Our target is an RGS domain-containing protein from Bilateria. The site we care about is made of helical surface and the loops beside it, and our binder is a helical miniprotein of 90 residues.

Here is the target: MMRSTAGRNLFREFLRTEYSEENLLFWLACEDLKNEQNKKLVEEKARTIYEDYISILSPKEVSLDSRVREVINRNLLDPTPHMYEDAQLQIYTLMHRDSFPRFLNSQVFKTLLESTEESTNDS

And here is the starting binder: SRRAALRALLARIIRKVRSVKDPKHKIALIVLGMREFGVGATDEEIAELMSEALGMSPDEIKRKYKELYREYGREGFRRMREAIVRLLAQ

Structure prediction before any mutation:
Amino acid sequence: MMRSTAGRNLFREFLRTEYSEENLLFWLACEDLKNEQNKKLVEEKARTIYEDYISILSPKEVSLDSRVREVINRNLLDPTPHMYEDAQLQIYTLMHRDSFPRFLNSQVFKTLLESTEESTNDS
Amino acid sequence: SRRAALRALLARIIRKVRSVKDPKHKIALIVLGMREFGVGATDEEIAELMSEALGMSPDEIKRKYKELYREYGREGFRRMREAIVRLLAQ
């Protein structure tokens, strides 16, 4: 538990140093929306995701292709749990291809590996 | 047309917030009012219309909004949304 929690927290902190923590937060919010059964809460969560991560006015705006953004804009009038799925996939692909390999090669991750190995270096 | 309706709404909102002295608060209230009552408007459209009406660049509008959001956060913006909704309802 502590190791997986530490690894996840470390990846989030790495994303903060690259100013891309919003990508993970957006992805998680989209997962949460997809699991929502209450129609009123779907509308509220979808609006929150738009304002926090899609809006050009948000300091946490994620980078999306214009076609993906257009689909989201069309769904603002009648939100569904699935309206962000294409955007979510695009952001996952970006993190998987760009952020995660850089994380694995980062000093932050190397420090984690060193602390994992510390129990074997006694004496 | 839809754009003409959004311009009319924007003009109404600008009149309602005329007494607001801080430019950042004024911009935030206008954006929030346009979001709430401008059916289907995207933030891109809102920023373009505000740029036309206020003579500010879209980048300046974005910068002032982001500065205020960093200061007040979600709860502060929720309260400002409630305020502009009340102003426009009456």

Every structure and binding outcome you will meet is computed, and none has been measured.

At the start, the target's loop from Ser55 to Lys60 presents Leu57 to the binder's Val31, Asp43, Lys62, Tyr65 and Lys66. Nearby, the binder's arginines meet the target's acidic Glu51 and Asp52, and a binder loop runs past the target's Asn73 and Leu77. Each round mutates the current lead, meaning the best design so far, and only an improvement is carried forward.

We begin with R35F, which our model estimates greatly diminishes binding. Arg35, in the binder's second helix, rests against the target's Glu51. With phenylalanine there is no reliable pose to inspect, but an aromatic ring is plausibly a poor substitute for a positive charge beside an acid.

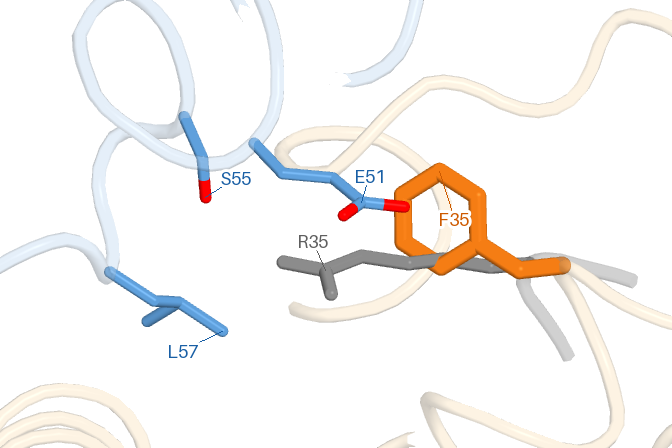
R35F near the target's Glu51, Ser55 and Leu57, with the old side chain gray, the new one orange and target residues blue. Here and below, any dashes link polar atoms that lie close in one sampled model; only those that persist from model to model count as bonds in the text.

Judged against the current lead, K66V confers weaker predicted binding. Lys66, in the binder's fourth helix, lies along the target's Leu57, Ser58 and Pro59. The mutant's placement is uncertain, though a short, branched valine probably cannot cover that stretch.

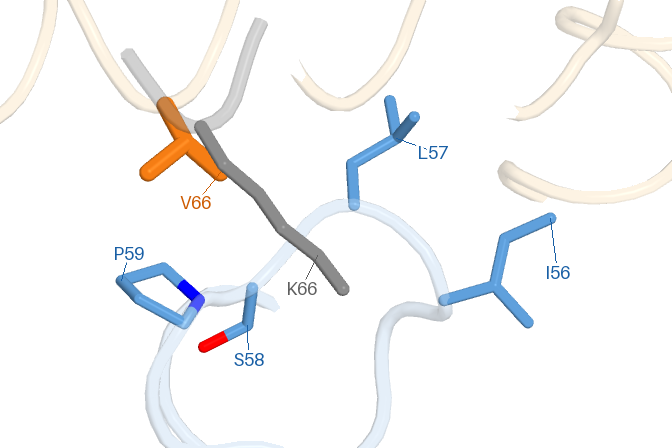
K66V beside the target's Leu57, Ser58 and Pro59.

The expected effect of G40F is that binding gets weaker. This glycine in the binder's loop only grazes the target's Leu77. No clear pose emerges with phenylalanine; perhaps the loop needs glycine's flexibility, or lacks room for a ring.

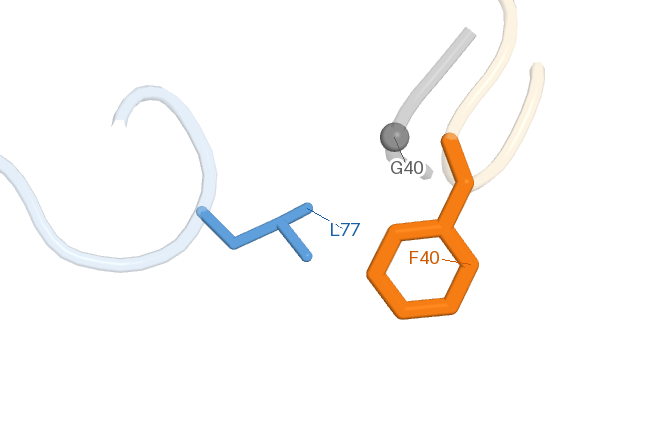
G40F near the target's Leu77.

Next comes D43T/K66N, and our model estimates a steep drop in binding. Asp43, in the binder's third helix, hydrogen bonds to the target's Ser55 and, through its own backbone, to the target's Tyr50. Threonine may disturb that fit while asparagine shortens the reach of position 66, but the pose is unsettled and we cannot divide the blame.

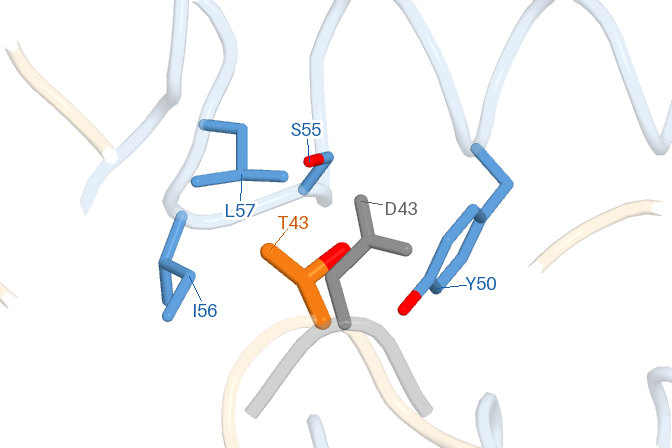
D43T laid onto the earlier pose, by the target's Tyr50, Ser55 and Leu57.

Compared with the current lead, E44D/K66M confers much weaker predicted binding. The binder's Glu44, in helix three, touches the target's Ile56 and forms a salt bridge with its Arg69. Aspartate may fall short of that arginine, and methionine removes the charge at 66. Without a dependable pose, either could be responsible.

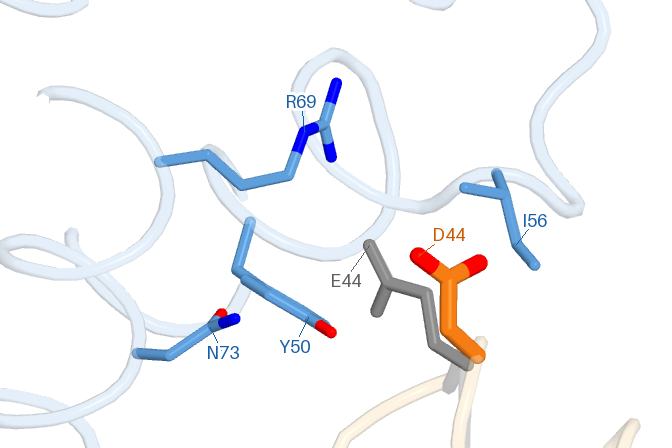
E44D laid onto the earlier pose, near the target's Ile56 and Arg69.

With R35K/R74E, binding is predicted to get far weaker. Arg74, in the binder's fifth helix, forms a salt bridge with the target's Asp52, which glutamate would be expected to repel. That is an inference, since the complex is poorly defined and lysine at 35 may also contribute.

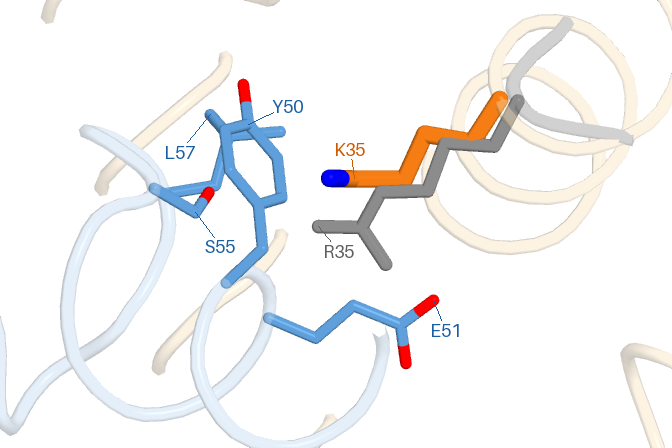
R35K laid onto the earlier pose, near the target's Tyr50 and Glu51.

Our model estimates that K66D sharply diminishes binding. Again there is no trustworthy pose. Aspartate, like valine, lacks lysine's reach along the target's loop, and its negative charge may explain why it fares worse.

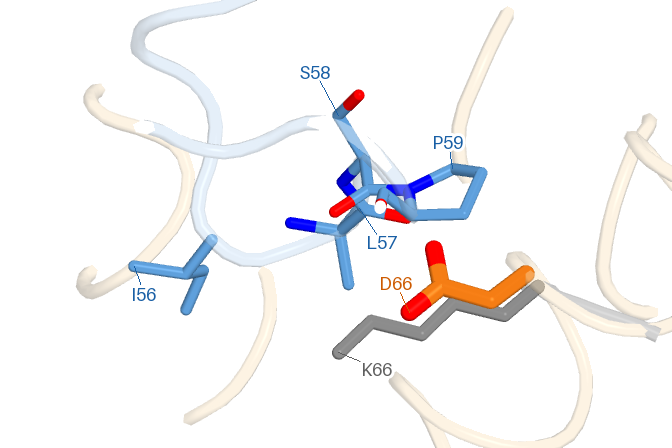
K66D beside the target's Leu57, Ser58 and Pro59.

Judged against the current lead, still our starting design, V39R/T42V confers improved predicted binding. In the binder's loop, Arg39 skims the target's Leu77 and Val42 sits against its Asn73, much as their predecessors do. Elsewhere, the binder's Arg70 gains contact with the target's Pro59. These contacts do not tell us which mutation helps, and both go forward.

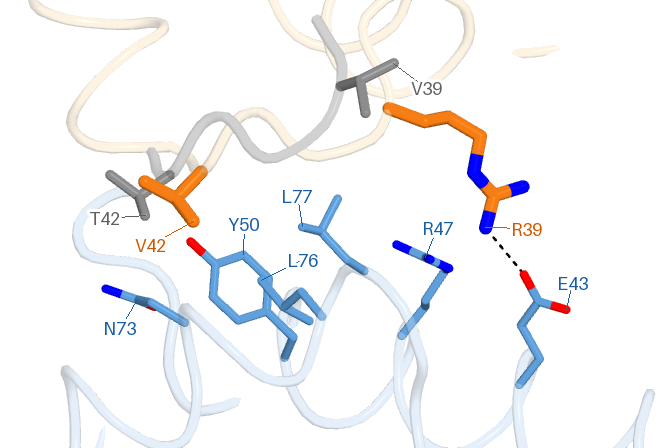
V39R/T42V near the target's Asn73, Leu76 and Leu77.

The predicted effect of R39Q/R74K is that binding gets much weaker. Lysine keeps the charge at 74, but may not reproduce arginine's broad grip on the target's Asp52. The newly acquired Arg39 goes too, and no firm pose helps us separate the effects.

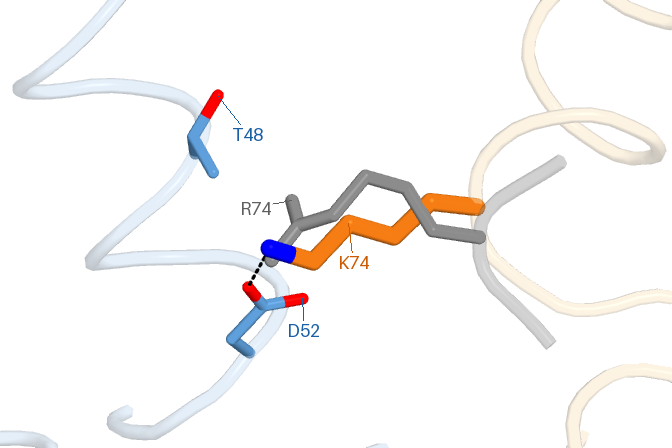
R74K near the target's Thr48 and Asp52.

For D43P/K62N, our model estimates a large loss of binding. Proline removes both the carboxylate and the backbone amide hydrogen at 43, while asparagine shortens a helix-four side chain that leans on the target's Ile56 and Leu57. Both could hurt, though the mutant cannot be placed with confidence.

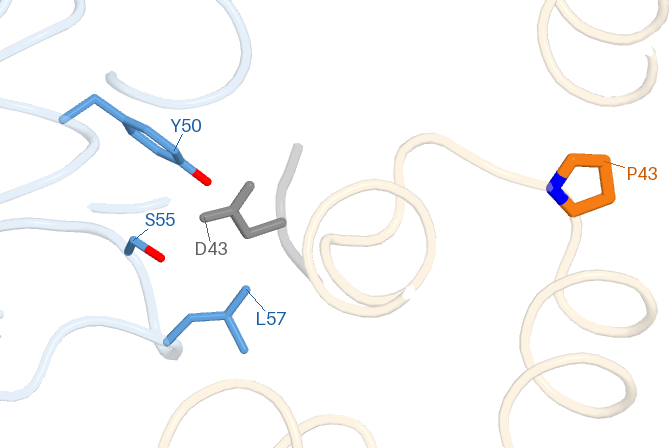
D43P laid onto the earlier pose, by the target's Tyr50, Ser55 and Leu57.

Relative to the current lead, R78E confers stronger predicted binding, and we keep it. In this round neither residue at this helix-five position holds a steady contact with the target, so the contacts leave the gain unexplained.

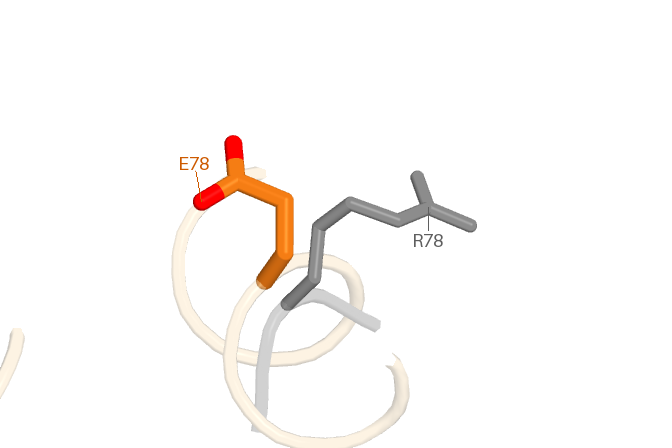
R78E, with no target residue close enough to draw.

The expected effect of D43A is that binding gets far weaker. Here position 43 changes alone, so we can say that Asp43 itself matters. The pose is uncertain, but alanine's methyl group cannot hydrogen bond to the target's Ser55 and offers less surface to its Tyr50 and Leu57.

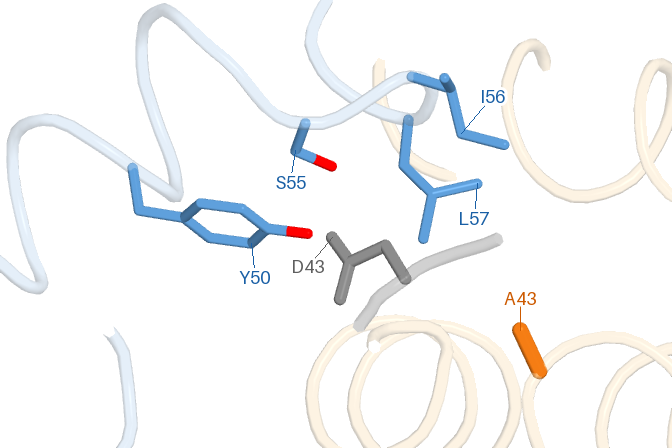
D43A laid onto the earlier pose, by the target's Tyr50, Ser55 and Leu57.

Our model estimates that I13V/A41I/Y65H boosts binding. In helix four, His65 keeps tyrosine's packing against the target's Leu57 and adds a hydrogen bond to that residue's backbone, the kind of partner a loop often leaves available. The binder's loop residue Ile41 now brushes the target's Leu76, while position 13, in helix one, still has no lasting contact. The new bond is an attractive explanation, but it is not tested alone. All three mutations join the current lead.

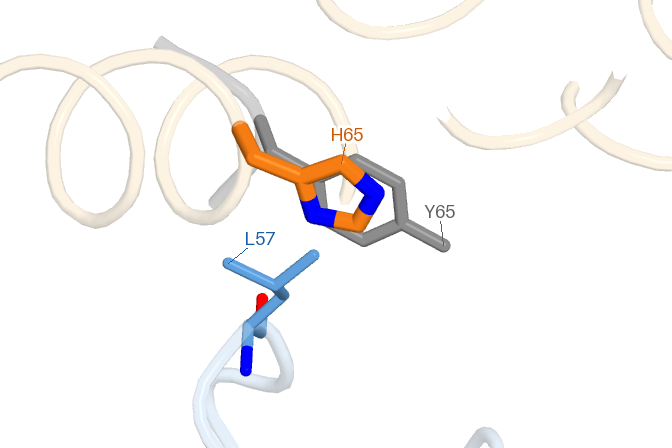
Y65H beside the target's Leu57.

Against that lead, R39I/I41M confers diminished predicted binding. Isoleucine at 39 grazes the target's Leu77 just as arginine does, and methionine at 41 loses the light touch on its Leu76. The cost may lie in that touch or in the missing charge.

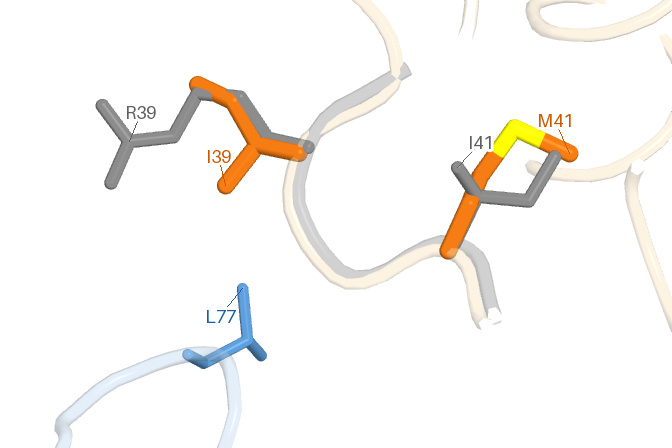
R39I/I41M near the target's Leu77.

With D43N, binding is expected to get much weaker. Asparagine has nearly the shape of aspartate, yet yields no convincing pose. That suggests the charged carboxylate matters beside the target's Tyr50 and Ser55.

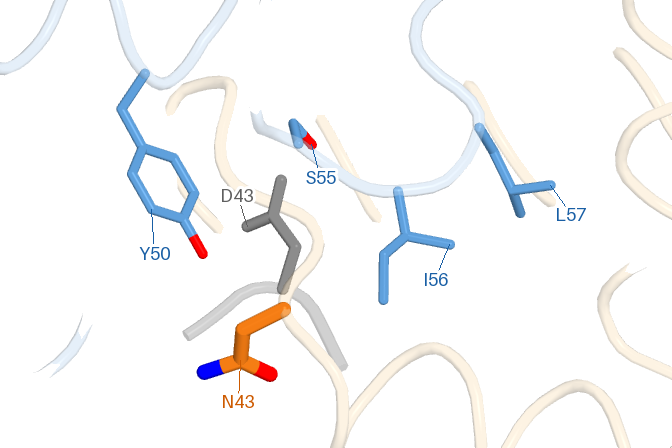
D43N among the target's Tyr50, Ser55, Ile56 and Leu57.

Our model estimates that D43H greatly diminishes binding. Notice that histidine keeps the hydrogen bonds to the target's Tyr50 and Ser55, along with the packing. The binder even sheds a close approach between its Glu78 and the target's like-charged Glu51. The contacts do not explain this loss, though it fits a preference for a small, negative side chain.

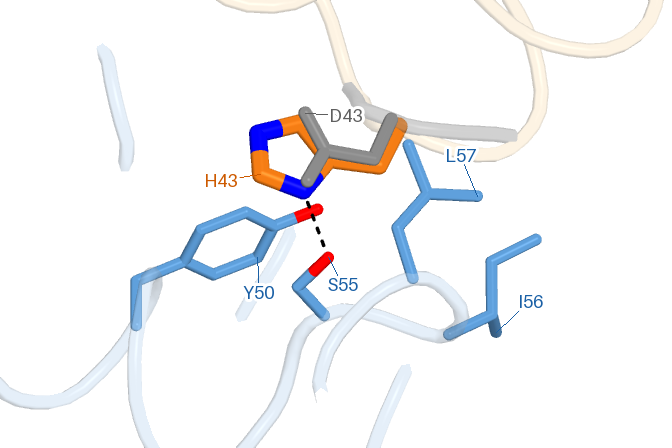
D43H among the target's Tyr50, Ser55, Ile56 and Leu57.

Judged against the current lead, K66A/R70N confers far weaker predicted binding. Both helix-four positions still touch the target's Pro59, but alanine no longer reaches its Leu57 and Ser58. The binder also loses contacts the lead has picked up: Val42 against the target's Leu76, and a salt bridge from Glu78 to the target's Arg47. A new bridge from the binder's Lys62 to the target's Glu61 apparently does not compensate.

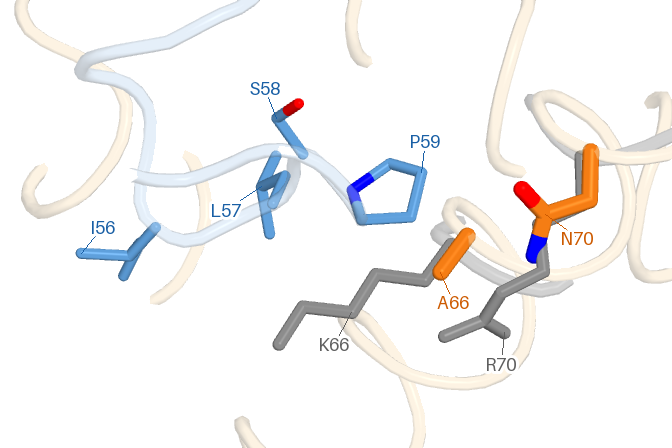
K66A/R70N beside the target's Leu57, Ser58 and Pro59.

The predicted effect of E36A/K62I is that binding gets stronger, and both mutations are kept. Like lysine, Ile62 lies against the target's Ile56 and Leu57, and a fully nonpolar side chain may suit them better. Position 36, in helix two, has no stable contact before or after, and the binder's Val42 slips off the target's Leu76. We cannot credit either mutation alone.

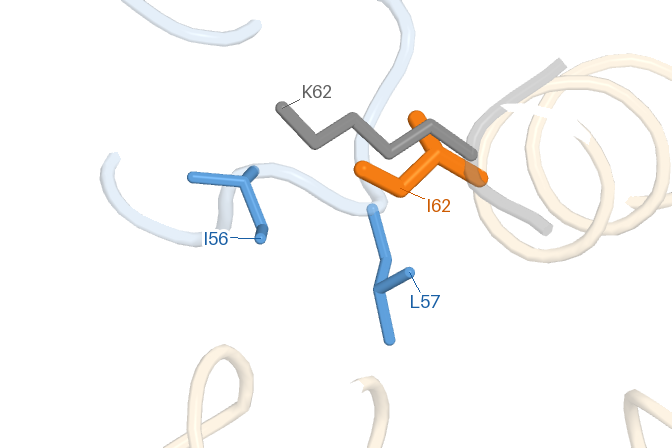
K62I beside the target's Ile56 and Leu57.

That gives us our best design, I13V/E36A/V39R/A41I/T42V/K62I/Y65H/R78E. Its interface is modelled with confidence, and it is predicted to bind far better than the start.

Here is its sequence: SRRAALRALLARVIRKVRSVKDPKHKIALIVLGMRAFGRGIVDEEIAELMSEALGMSPDEIIRKHKELYREYGREGFERMREAIVRLLAQ

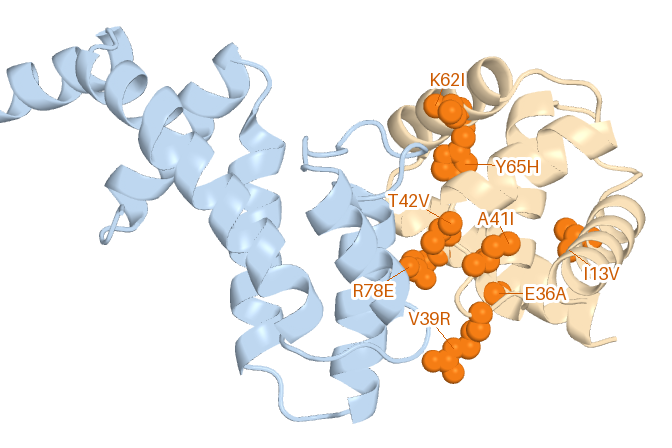
The whole final complex, with the target pale blue, the binder pale orange and side chains that differ from the start as orange spheres.

So what does this target want? The predictions favor a binder that surrounds the target's Leu57, here with Val31, Asp43, Ile62, His65 and Lys66. The evidence is clearest for aspartate at 43, facing the target's Tyr50 and Ser55, and for a long, positive lysine at 66, running along the target's loop. A nonpolar residue at 62 and a hydrogen-bonding ring at 65 appear welcome, as do Arg39, Ile41 and Val42 in the binder's loop, though each arrives alongside other mutations.

Around that center, the predictions favor complementary charge. The binder's Arg35 and Arg74 face the target's acidic patch at Glu51 and Asp52, and the binder's Glu44 meets the target's Arg69. The binder's Glu78 ends up paired with the target's Arg47, despite acids nearby. On the binder, the changes to avoid are replacing Asp43, even with a close relative, shortening Lys66, and putting a bulky ring at 35 or 40. Even swaps that keep the charge at 44 or 74 deserve caution, although they are tested only in combination.